# Side-chain swaps in a nanobody against ribosome recycling factor

The target is ribosome recycling factor from the Parcubacteria group.

Target sequence: MEIPDFKNKLKEVSNFLSSELSKIRSGRATPALVEDILVDYFGAKTPIKGLAGISSLDARTLVIEPWDKNAVESIAKAIAGAGIGSQPIVNGNAIRVALSQLTEERRKELIKIVSQKMEEAKIRARRLRDEAVKDIQQEKSEDIKFRKKEEIEKTMKENNQVLDELKNKKEKELMS

Starting nanobody, numbered sequentially along the chain: EVQLVESGGGLVQAGGSLRLSCVASGIILSNSPIAWYRQPPGNERDWVATIFRDRDSYADSVKGRFTVSRDNAKNTLYLQMNSLEPEDTATYYCWDISNKIWGQGTLVTVSS

Folding the sequences together gives this model.
């Protein structure tokens, strides 16, 4: 495994962790919860962010304002079917989604899940490091071996910092 | 009668730029939510960007590279496409969300 390929695969690990953590609902109302939900509107499948303005009214309430009032029912139906745990409420041309507050027990449970996904990501990163180190053992030059090992360890340190930041950010979201 | 006509497509090398135009007749463009979609060869139409009044939104795959704008005096919508990649190869369409009108499309081919 060449060092550029190793770096790309490590980036895939951090991108995967970021994706997995985004699936963990914090009870905080952000546009990310709904903006990518696809709406079938007159034969064109479009994410909500392409049909509506999305904003937070408060920490637990989203307001979705379709640019075309005729899309309100379709958007509300798509949100209801997306399984986000809250029923949308239509008020005129606006749609409100109120999220339930997390219990302390559920919050602790989700923090454990975040830790589990973080550990899985670190295991994947270590496997990639081990593969890269194995390949540089075939180098004939001790100078090249040394420089490649240094680059691998530097890249691992940077990746672990990225993974830690992702975990810490998600844990802060769950505690607020 | 509402009509949308796209133009500006063509062949471009990866890393290049193109500007697409969508000329509207029968509507006042600034009063309508207008979107760009694209259909890659052999695939379904994908949403690219929407503009309505002073708001715009973009698909993640094009954010930072594509910019939608309009010229109200010419009743024309533009899609500025920068840093084009072969994956951007598609027929590009205007869509009037309120009137449910598609244009004919303009083909963009990005060579590697």
């Amino acid at each position: 495994m060449e060092i550029p390929d190793f770096k790309n695969k490590l980036k895939e690990v951090s991108n995967f962790l970021s994706s997995e953590l985004s699936k963990i609902r914090s009870g905080r109302a952000t546009p990310a919860l709904v903006e990518d939900i696809l709406v079938d509107y007159f034969g064109a499948k479009t994410p909500i962010k392409g049909l509506a303005g999305i904003s937070s009214l408060d920490a637990r309430t989203l307001v979705i304002e379709p640019w075309d009032k005729n899309a309100v029912e379709s958007i509300a139906k798509a949100i209801a079917g997306a399984g986000i745990g809250s029923q949308p409420i239509v008020n005129g041309n606006a749609i409100r989604v109120a999220l339930s507050q997390l219990t302390e027990e559920r919050r602790k449970e989700l923090i454990k899940i975040v830790s589990q996904k973080m550990e899985e990501a670190k295991i994947r990163a270590r496997r990639l490091r081990d593969e890269a180190v194995k390949d540089i053992q075939q180098e004939k030059s001790e100078d090249i071996k040394f420089r490649k090992k240094e680059e691998i360890e530097k890249t691992m340190k940077e990746n672990n910092q990225v993974l830690d930041e992702l975990k810490n950010k998600k844990e802060k979201e769950l505690m607020s | 009668e509402v009509q949308l006509v796209e133009s500006g497509g063509g062949l471009v090398q990866a890393g290049g730029s193109l500007r697409l135009s969508c000329v509207a007749s029968g509507i006042i463009l600034s009063n309508s939510p207008i979107a760009w979609y694209r259909q890659p060869p052999g695939n379904e139409r994908d949403w690219v960007a929407t503009i309505f009044r002073d708001r715009d939104s973009y698909a993640d795959s094009v954010k930072g590279r594509f910019t939608v704008s309009r010229d109200n005096a010419k009743n024309t919508l533009y899609l500025q496409m920068n840093s084009l990649e072969p994956e951007d190869t598609a027929t590009y369409y205007c869509w009037d969300i309120s009137n449910k009108i598609w244009g004919q499309g303009t083909l963009v081919t990005v060579s590697s």

All structures and effects on binding described here are computational predictions, not measurements.

## Phe52→His/Arg55→Leu/Ser98→Asn

In the binder's CDR2, Phe52 rests against target Trp67, while Arg55 grazes target Gly53 and Trp67. Ser98, in CDR3, just reaches target Asp68. Given these swaps, the mutant is expected to bind better than the starting nanobody, and it becomes the working design.

His52 stays against Trp67, Leu55 makes no lasting contact, and Asn98 brushes Trp67. Elsewhere, binder Tyr58 gains a backbone hydrogen bond to target Lys49 and binder Trp95 meets target Tyr41, while binder Ile97 and Trp102 leave target Leu51 and Ala44, respectively. The benefit may come from this resettling, but no single swap can be credited.

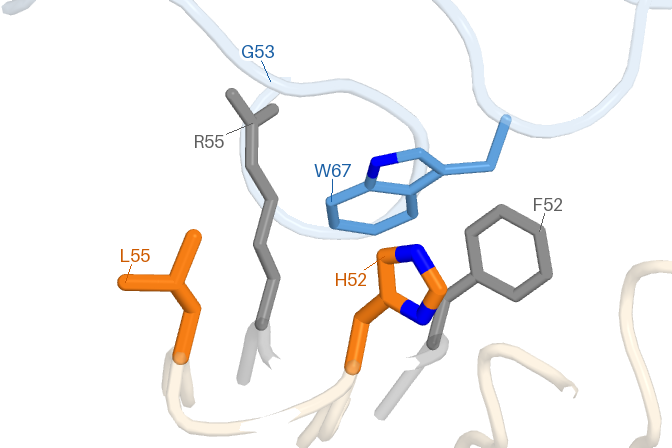
Phe52→His and Arg55→Leu, with old side chains in gray, new ones in orange, and target Gly53 and Trp67 in blue. Each close-up shows one of several predicted models, with close polar atoms joined by dashes; only those that persist from model to model count as bonds in the text.

## Ser57→Gly/Tyr58→Asp/Lys100→Tyr

The binder changes at CDR2 residues Ser57 and Tyr58, both hydrogen-bonded to target Lys49, and at Lys100 in CDR3, which lies against target Phe42 and Asn70 and forms a salt bridge with Asp68. What follows for predicted binding is impairment, so the swaps are dropped.

Tyr100 hydrogen-bonds to Asp68 and Asn70, but the salt bridge and the bonds from positions 57 and 58 disappear. Those losses may outweigh the gains.

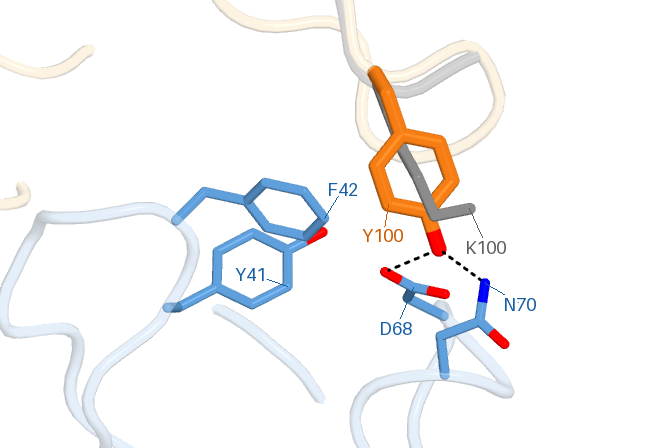
Lys100→Tyr beside target Tyr41, Phe42, Asp68 and Asn70.

## Pro33→Lys/His52→Arg

Binder Pro33, in CDR1, and His52 both lean on target Trp67. The model suggests that replacing them leaves affinity lower than before, and the working design stands.

Both new side chains still reach Trp67, and binder Trp102 regains target Ala44. However, binder Thr50 loses its packing against target Gly50, and Tyr58 its bond to target Lys49. Two long, positive side chains beside one indole may unsettle the neighboring contacts.

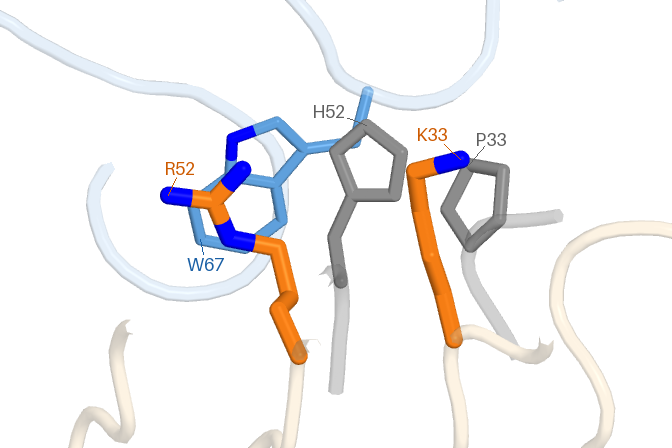
Pro33→Lys and His52→Arg with target Trp67.

## His52→Lys/Ile97→Phe

Binder His52 touches target Trp67, and Ile97 in CDR3 sits against target Trp67 and Asp68. With both swapped, the mutant is expected to surpass the working design in binding, and it is carried forward.

Lys52 retains the Trp67 contact, while Phe97 spans target Tyr41, Leu51 and Trp67. A phenyl ring plausibly fills this hydrophobic patch better than isoleucine, although Lys52 may also contribute, since lysine can interact favorably with an aromatic face.

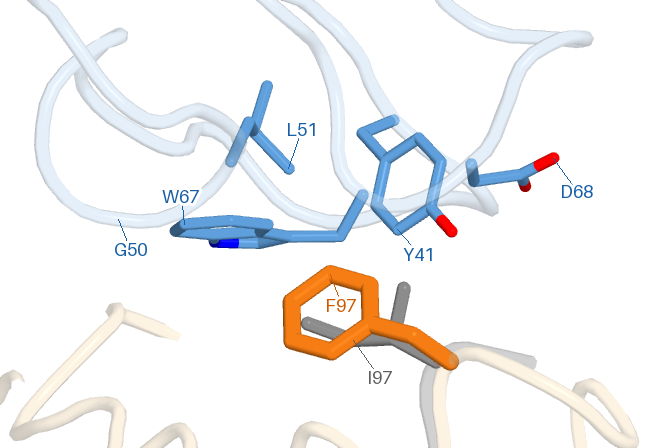
Ile97→Phe among target Tyr41, Gly50, Leu51, Trp67 and Asp68.

## Thr50→Arg/Tyr58→Arg/Phe97→Tyr

Binder Thr50, in CDR2, hydrogen-bonds to the backbone of target Gly50, Tyr58 bonds to target Lys49, and Phe97 occupies the hydrophobic patch. The computed consequence of changing all three is weaker binding, and none of the swaps is kept.

Arg50 bonds to the Lys49 backbone, which binder Ser57 releases, while Arg58 preserves its backbone bond. Tyr97 keeps Tyr41 and bonds to the Gly50 backbone but leaves Leu51 and Trp67. New backbone bonds between the binder's framework and target Lys45 suggest a shifted pose, perhaps at the expense of hydrophobic packing.

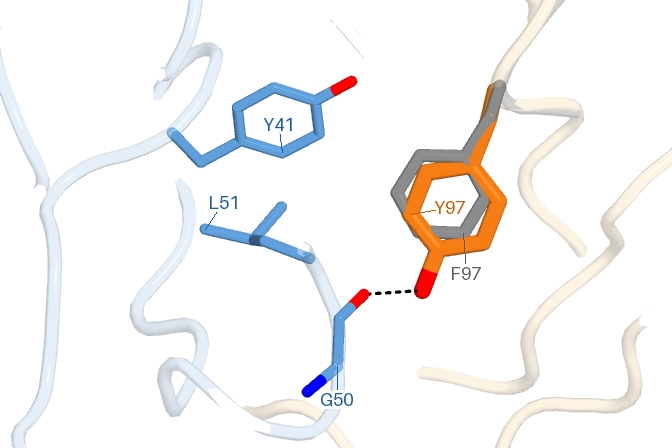
Phe97→Tyr near target Tyr41, Gly50 and Leu51, with the old binder laid onto the new pose.

## Ser57→Glu/Lys100→His

Binder Ser57 bonds to the backbone of target Lys49, and Lys100 pairs with target Asp68. According to the model, these swaps leave affinity about where it was, so the working design is unchanged.

Glu57 only skims Lys49. His100 trades the salt bridge for hydrogen bonds to target Asp68 and Asn70, and binder Trp95 gains one to target Tyr41. Gains and losses may cancel, or each may be small.

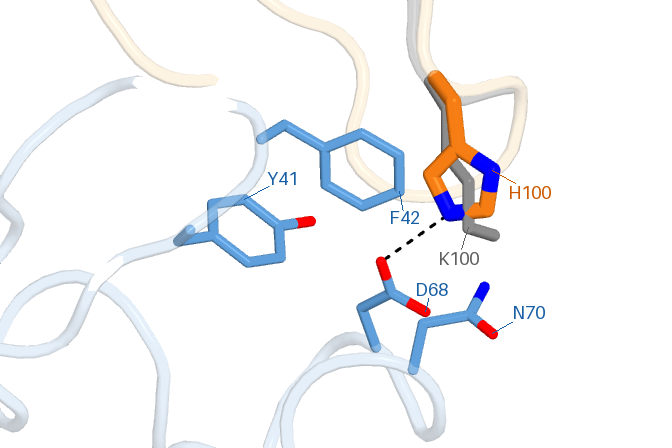
Lys100→His beside target Tyr41, Phe42, Asp68 and Asn70.

## Leu55→Val/Ser57→Asp/Tyr58→Gln

Binder Leu55 lightly touches target Trp67, while Ser57 and Tyr58 bond to target Lys49. Given these CDR2 swaps, the mutant is expected to fall short of the working design in binding, and it is set aside.

Val55 has no stable partner. Asp57 lies against Lys49 and Gln58 grazes it, but neither keeps its hydrogen bond. Losing both bonds is a plausible cause, even though binder Trp102 recovers target Ala44.

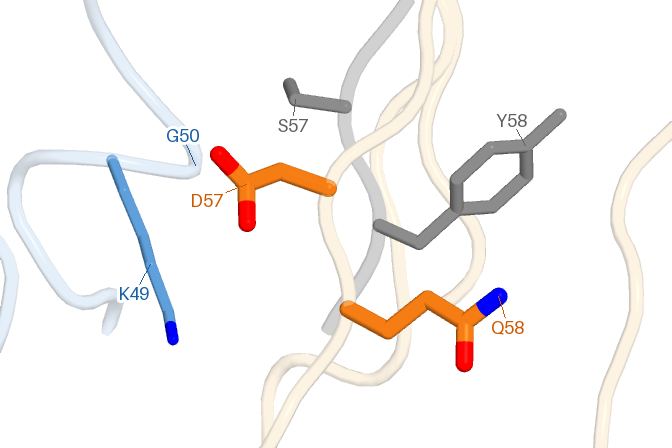
Ser57→Asp and Tyr58→Gln with target Lys49 and Gly50.

## Lys52→Leu/Phe97→Trp

The binder is altered at Lys52, which contacts target Trp67, and Phe97, which contacts target Tyr41, Leu51 and Trp67. The predicted result is a severe loss of binding, and the mutant is discarded.

The model cannot place this binder reliably, so no contacts can be read. Tryptophan may be too bulky for the patch, but Leu52 could also be responsible.

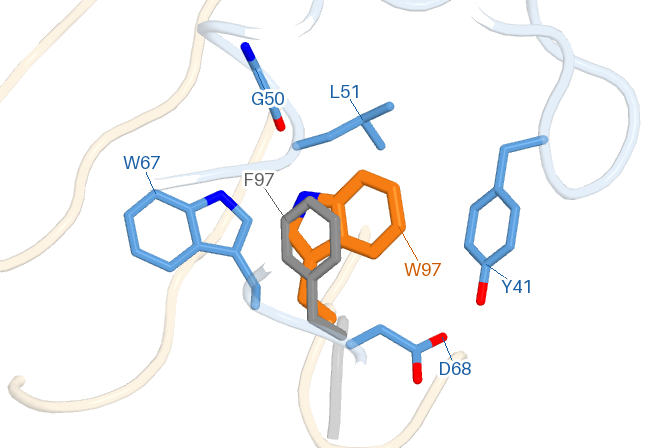
Phe97→Trp with target Tyr41, Gly50, Leu51, Trp67 and Asp68.

## Ser57→Gly/Tyr58→Pro/Phe97→Leu

Binder Ser57 and Tyr58 hold target Lys49, and Phe97 bridges the hydrophobic patch. The model suggests that swapping them lowers affinity, so the working design stays.

Gly57 and Pro58 lose steady contact, and Leu97 reaches only target Leu51. Proline has no backbone NH to donate and leucine no aromatic ring, so two parts of the interface probably suffer together.

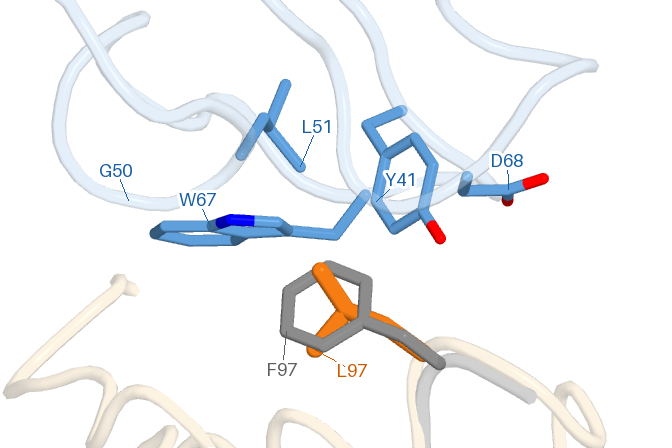
Phe97→Leu among target Tyr41, Gly50, Leu51, Trp67 and Asp68.

## Lys52→Arg/Ser57→Asp/Phe97→Pro

Binder Lys52 and Phe97 share target Trp67, while Ser57 bonds to target Lys49. With these swaps, the mutant is expected to bind far more weakly than the working design, and it is not retained.

Arg52 still meets Trp67, but Asp57 hardly reaches Lys49, and binder Lys63 now sits near that like charge. Pro97 touches only target Asp68. Vacating the hydrophobic patch is a likely contributor, though it is not tested alone.

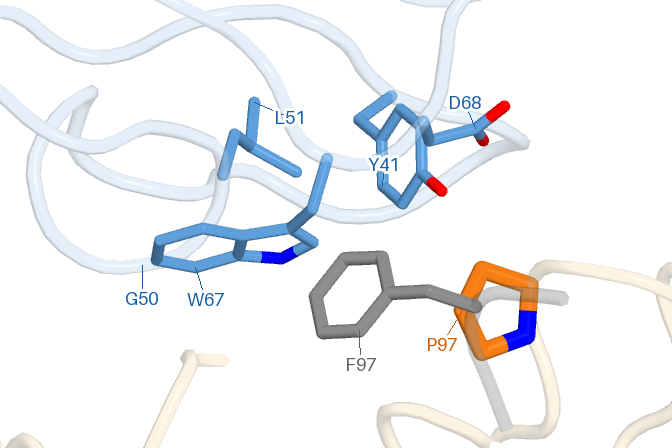
Phe97→Pro with target Tyr41, Gly50, Leu51, Trp67 and Asp68.

## Tyr58→Trp/Lys100→Ile

The binder changes at Tyr58, bonded to target Lys49, and Lys100, which contacts target Phe42, Asp68 and Asn70. What follows for modelled binding is essentially no net effect, and the swaps are not adopted.

Trp58 keeps the backbone bond, and binder Ser57 adds packing against Lys49. Ile100 retains only Phe42, which suggests that the salt bridge to Asp68 is dispensable here.

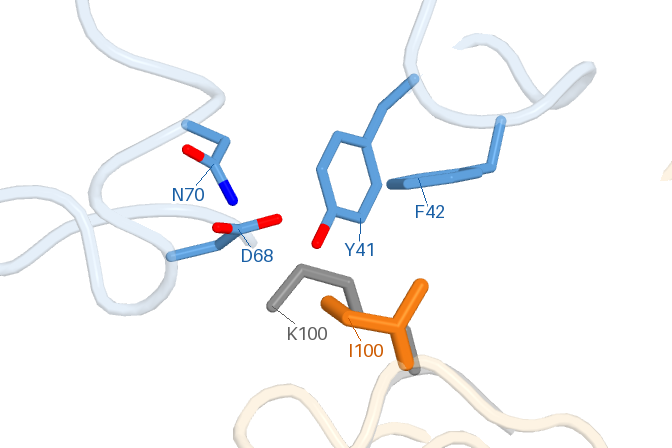
Lys100→Ile beside target Tyr41, Phe42, Asp68 and Asn70.

## Asp56→Thr/Lys100→His

Binder Asp56, in CDR2, has no lasting target contact, whereas Lys100 pairs with target Asp68. The model suggests that these swaps leave affinity higher than before, and the mutant becomes the working design.

His100 rests on target Phe42 and again bonds to Asp68 and Asn70, and binder Trp95 again bonds to target Tyr41. Binder Lys63 approaches the like-charged target Lys49. Because His100 brings no net gain alongside Glu57, either that swap masks its benefit or Thr56 helps indirectly, without a steady contact of its own.

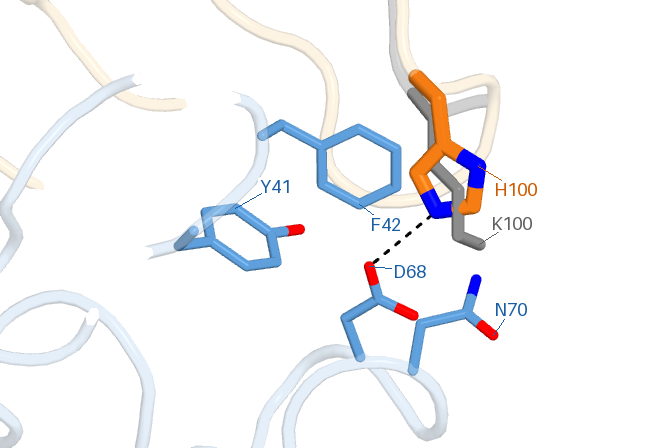
Lys100→His with target Tyr41, Phe42, Asp68 and Asn70.

## Leu29→Ile/Asn99→Ser

Neither binder Leu29 in CDR1 nor Asn99 in CDR3 consistently touches the target. Given these swaps, the mutant is expected to roughly equal the working design in binding, and it does not replace it.

The new residues also lack stable partners, which fits the unchanged prediction.

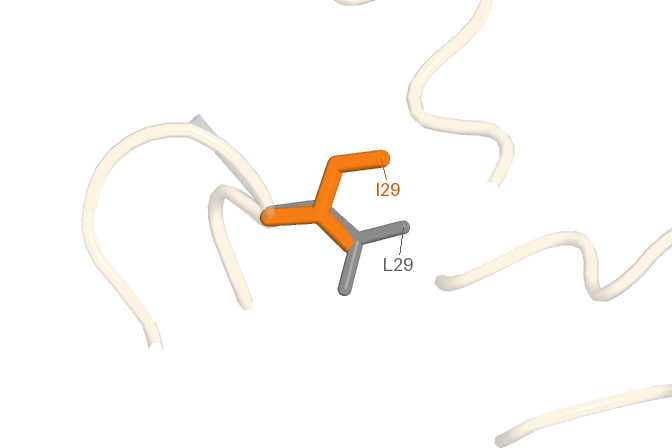
Leu29→Ile, with no target residue close enough to draw.

## Ile34→Met/Ser57→Gln

Binder Ile34, in CDR1, makes no regular target contact, while Ser57 bonds to the backbone of target Lys49. Changing both brings no appreciable change in predicted binding, and the working design remains.

Met34 stays out of contact. Gln57 gives up the hydrogen bond but lies against Lys49, so the serine's bond does not appear essential by itself.

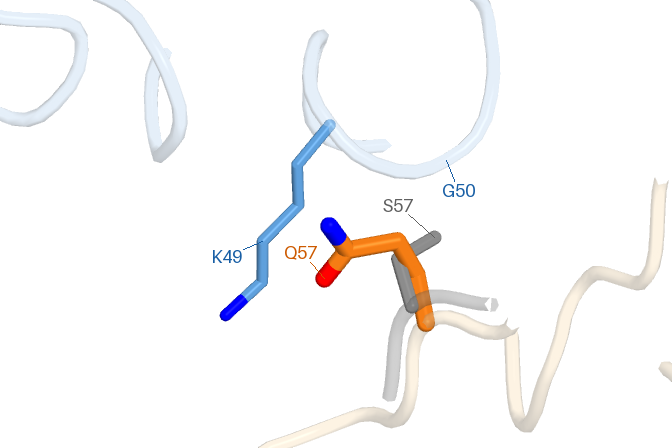
Ser57→Gln near target Lys49 and Gly50.

## Leu55→Phe/Tyr58→Ile

In the working design, binder Leu55 brushes target Trp67, and Tyr58 now only grazes target Lys49. The model suggests that these swaps leave affinity much as it was, and they are not kept.

Phe55 settles against Trp67, while Ile58 remains a marginal contact. The contacts do not explain why the added packing brings no gain.

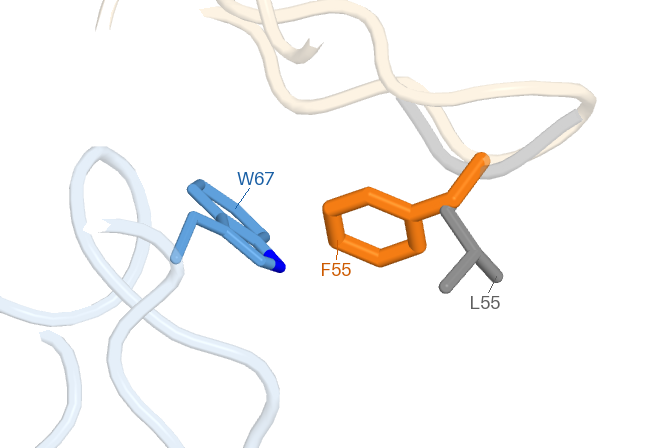
Leu55→Phe beside target Trp67.

## What the target wants from a binder

The best design carries Phe52→Lys/Arg55→Leu/Asp56→Thr/Ile97→Phe/Ser98→Asn/Lys100→His. It is predicted to bind far better than the starting nanobody, with a confidently modelled interface.

Final sequence: EVQLVESGGGLVQAGGSLRLSCVASGIILSNSPIAWYRQPPGNERDWVATIKRDLTSYADSVKGRFTVSRDNAKNTLYLQMNSLEPEDTATYYCWDFNNHIWGQGTLVTVSS

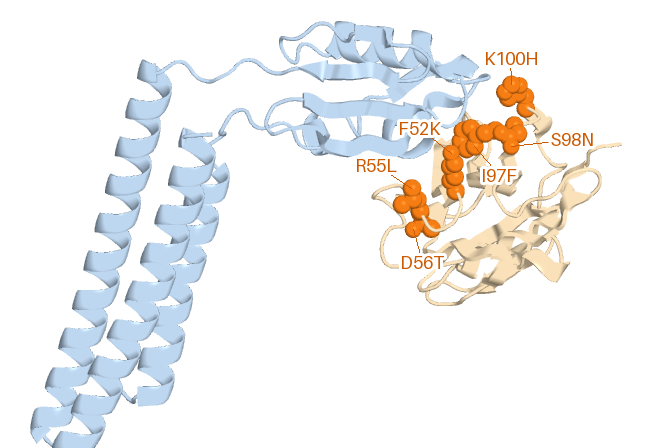
The final complex, with the target in pale blue, the binder in pale orange, and side chains that differ from the start as orange spheres.

The predictions favor phenylalanine at binder position 97, spanning target Tyr41, Leu51 and Trp67, with binder Pro33 and Lys52 also against Trp67. Mutants with tyrosine, leucine, tryptophan or proline at 97, or arginine or leucine at 52, all fare worse, although each carries other swaps too.

Around target Phe42, Asp68 and Asn70, the favored design uses a hydrogen-bonding histidine at binder position 100, introduced together with Thr56, and a salt bridge appears unnecessary. Nearby, binder Trp95 engages target Tyr41 and Phe42.

Other contacts persist from the start. Framework Tyr37 and Trp47 cover target Ala44, Thr46, Pro47, Lys49 and Gly50, and binder Asp60 forms a salt bridge with Lys49, though none of these binder positions is varied. Binder Thr50 and Ser57 bond to the target backbone at Gly50 and Lys49.

Position 57 tolerates glutamine or glutamate, and position 58 tryptophan or isoleucine, but every mutant that changes both is predicted to bind more weakly. The predictions therefore favor keeping a CDR2 hold on target Lys49 and avoiding swaps that pull CDR3 off the hydrophobic patch.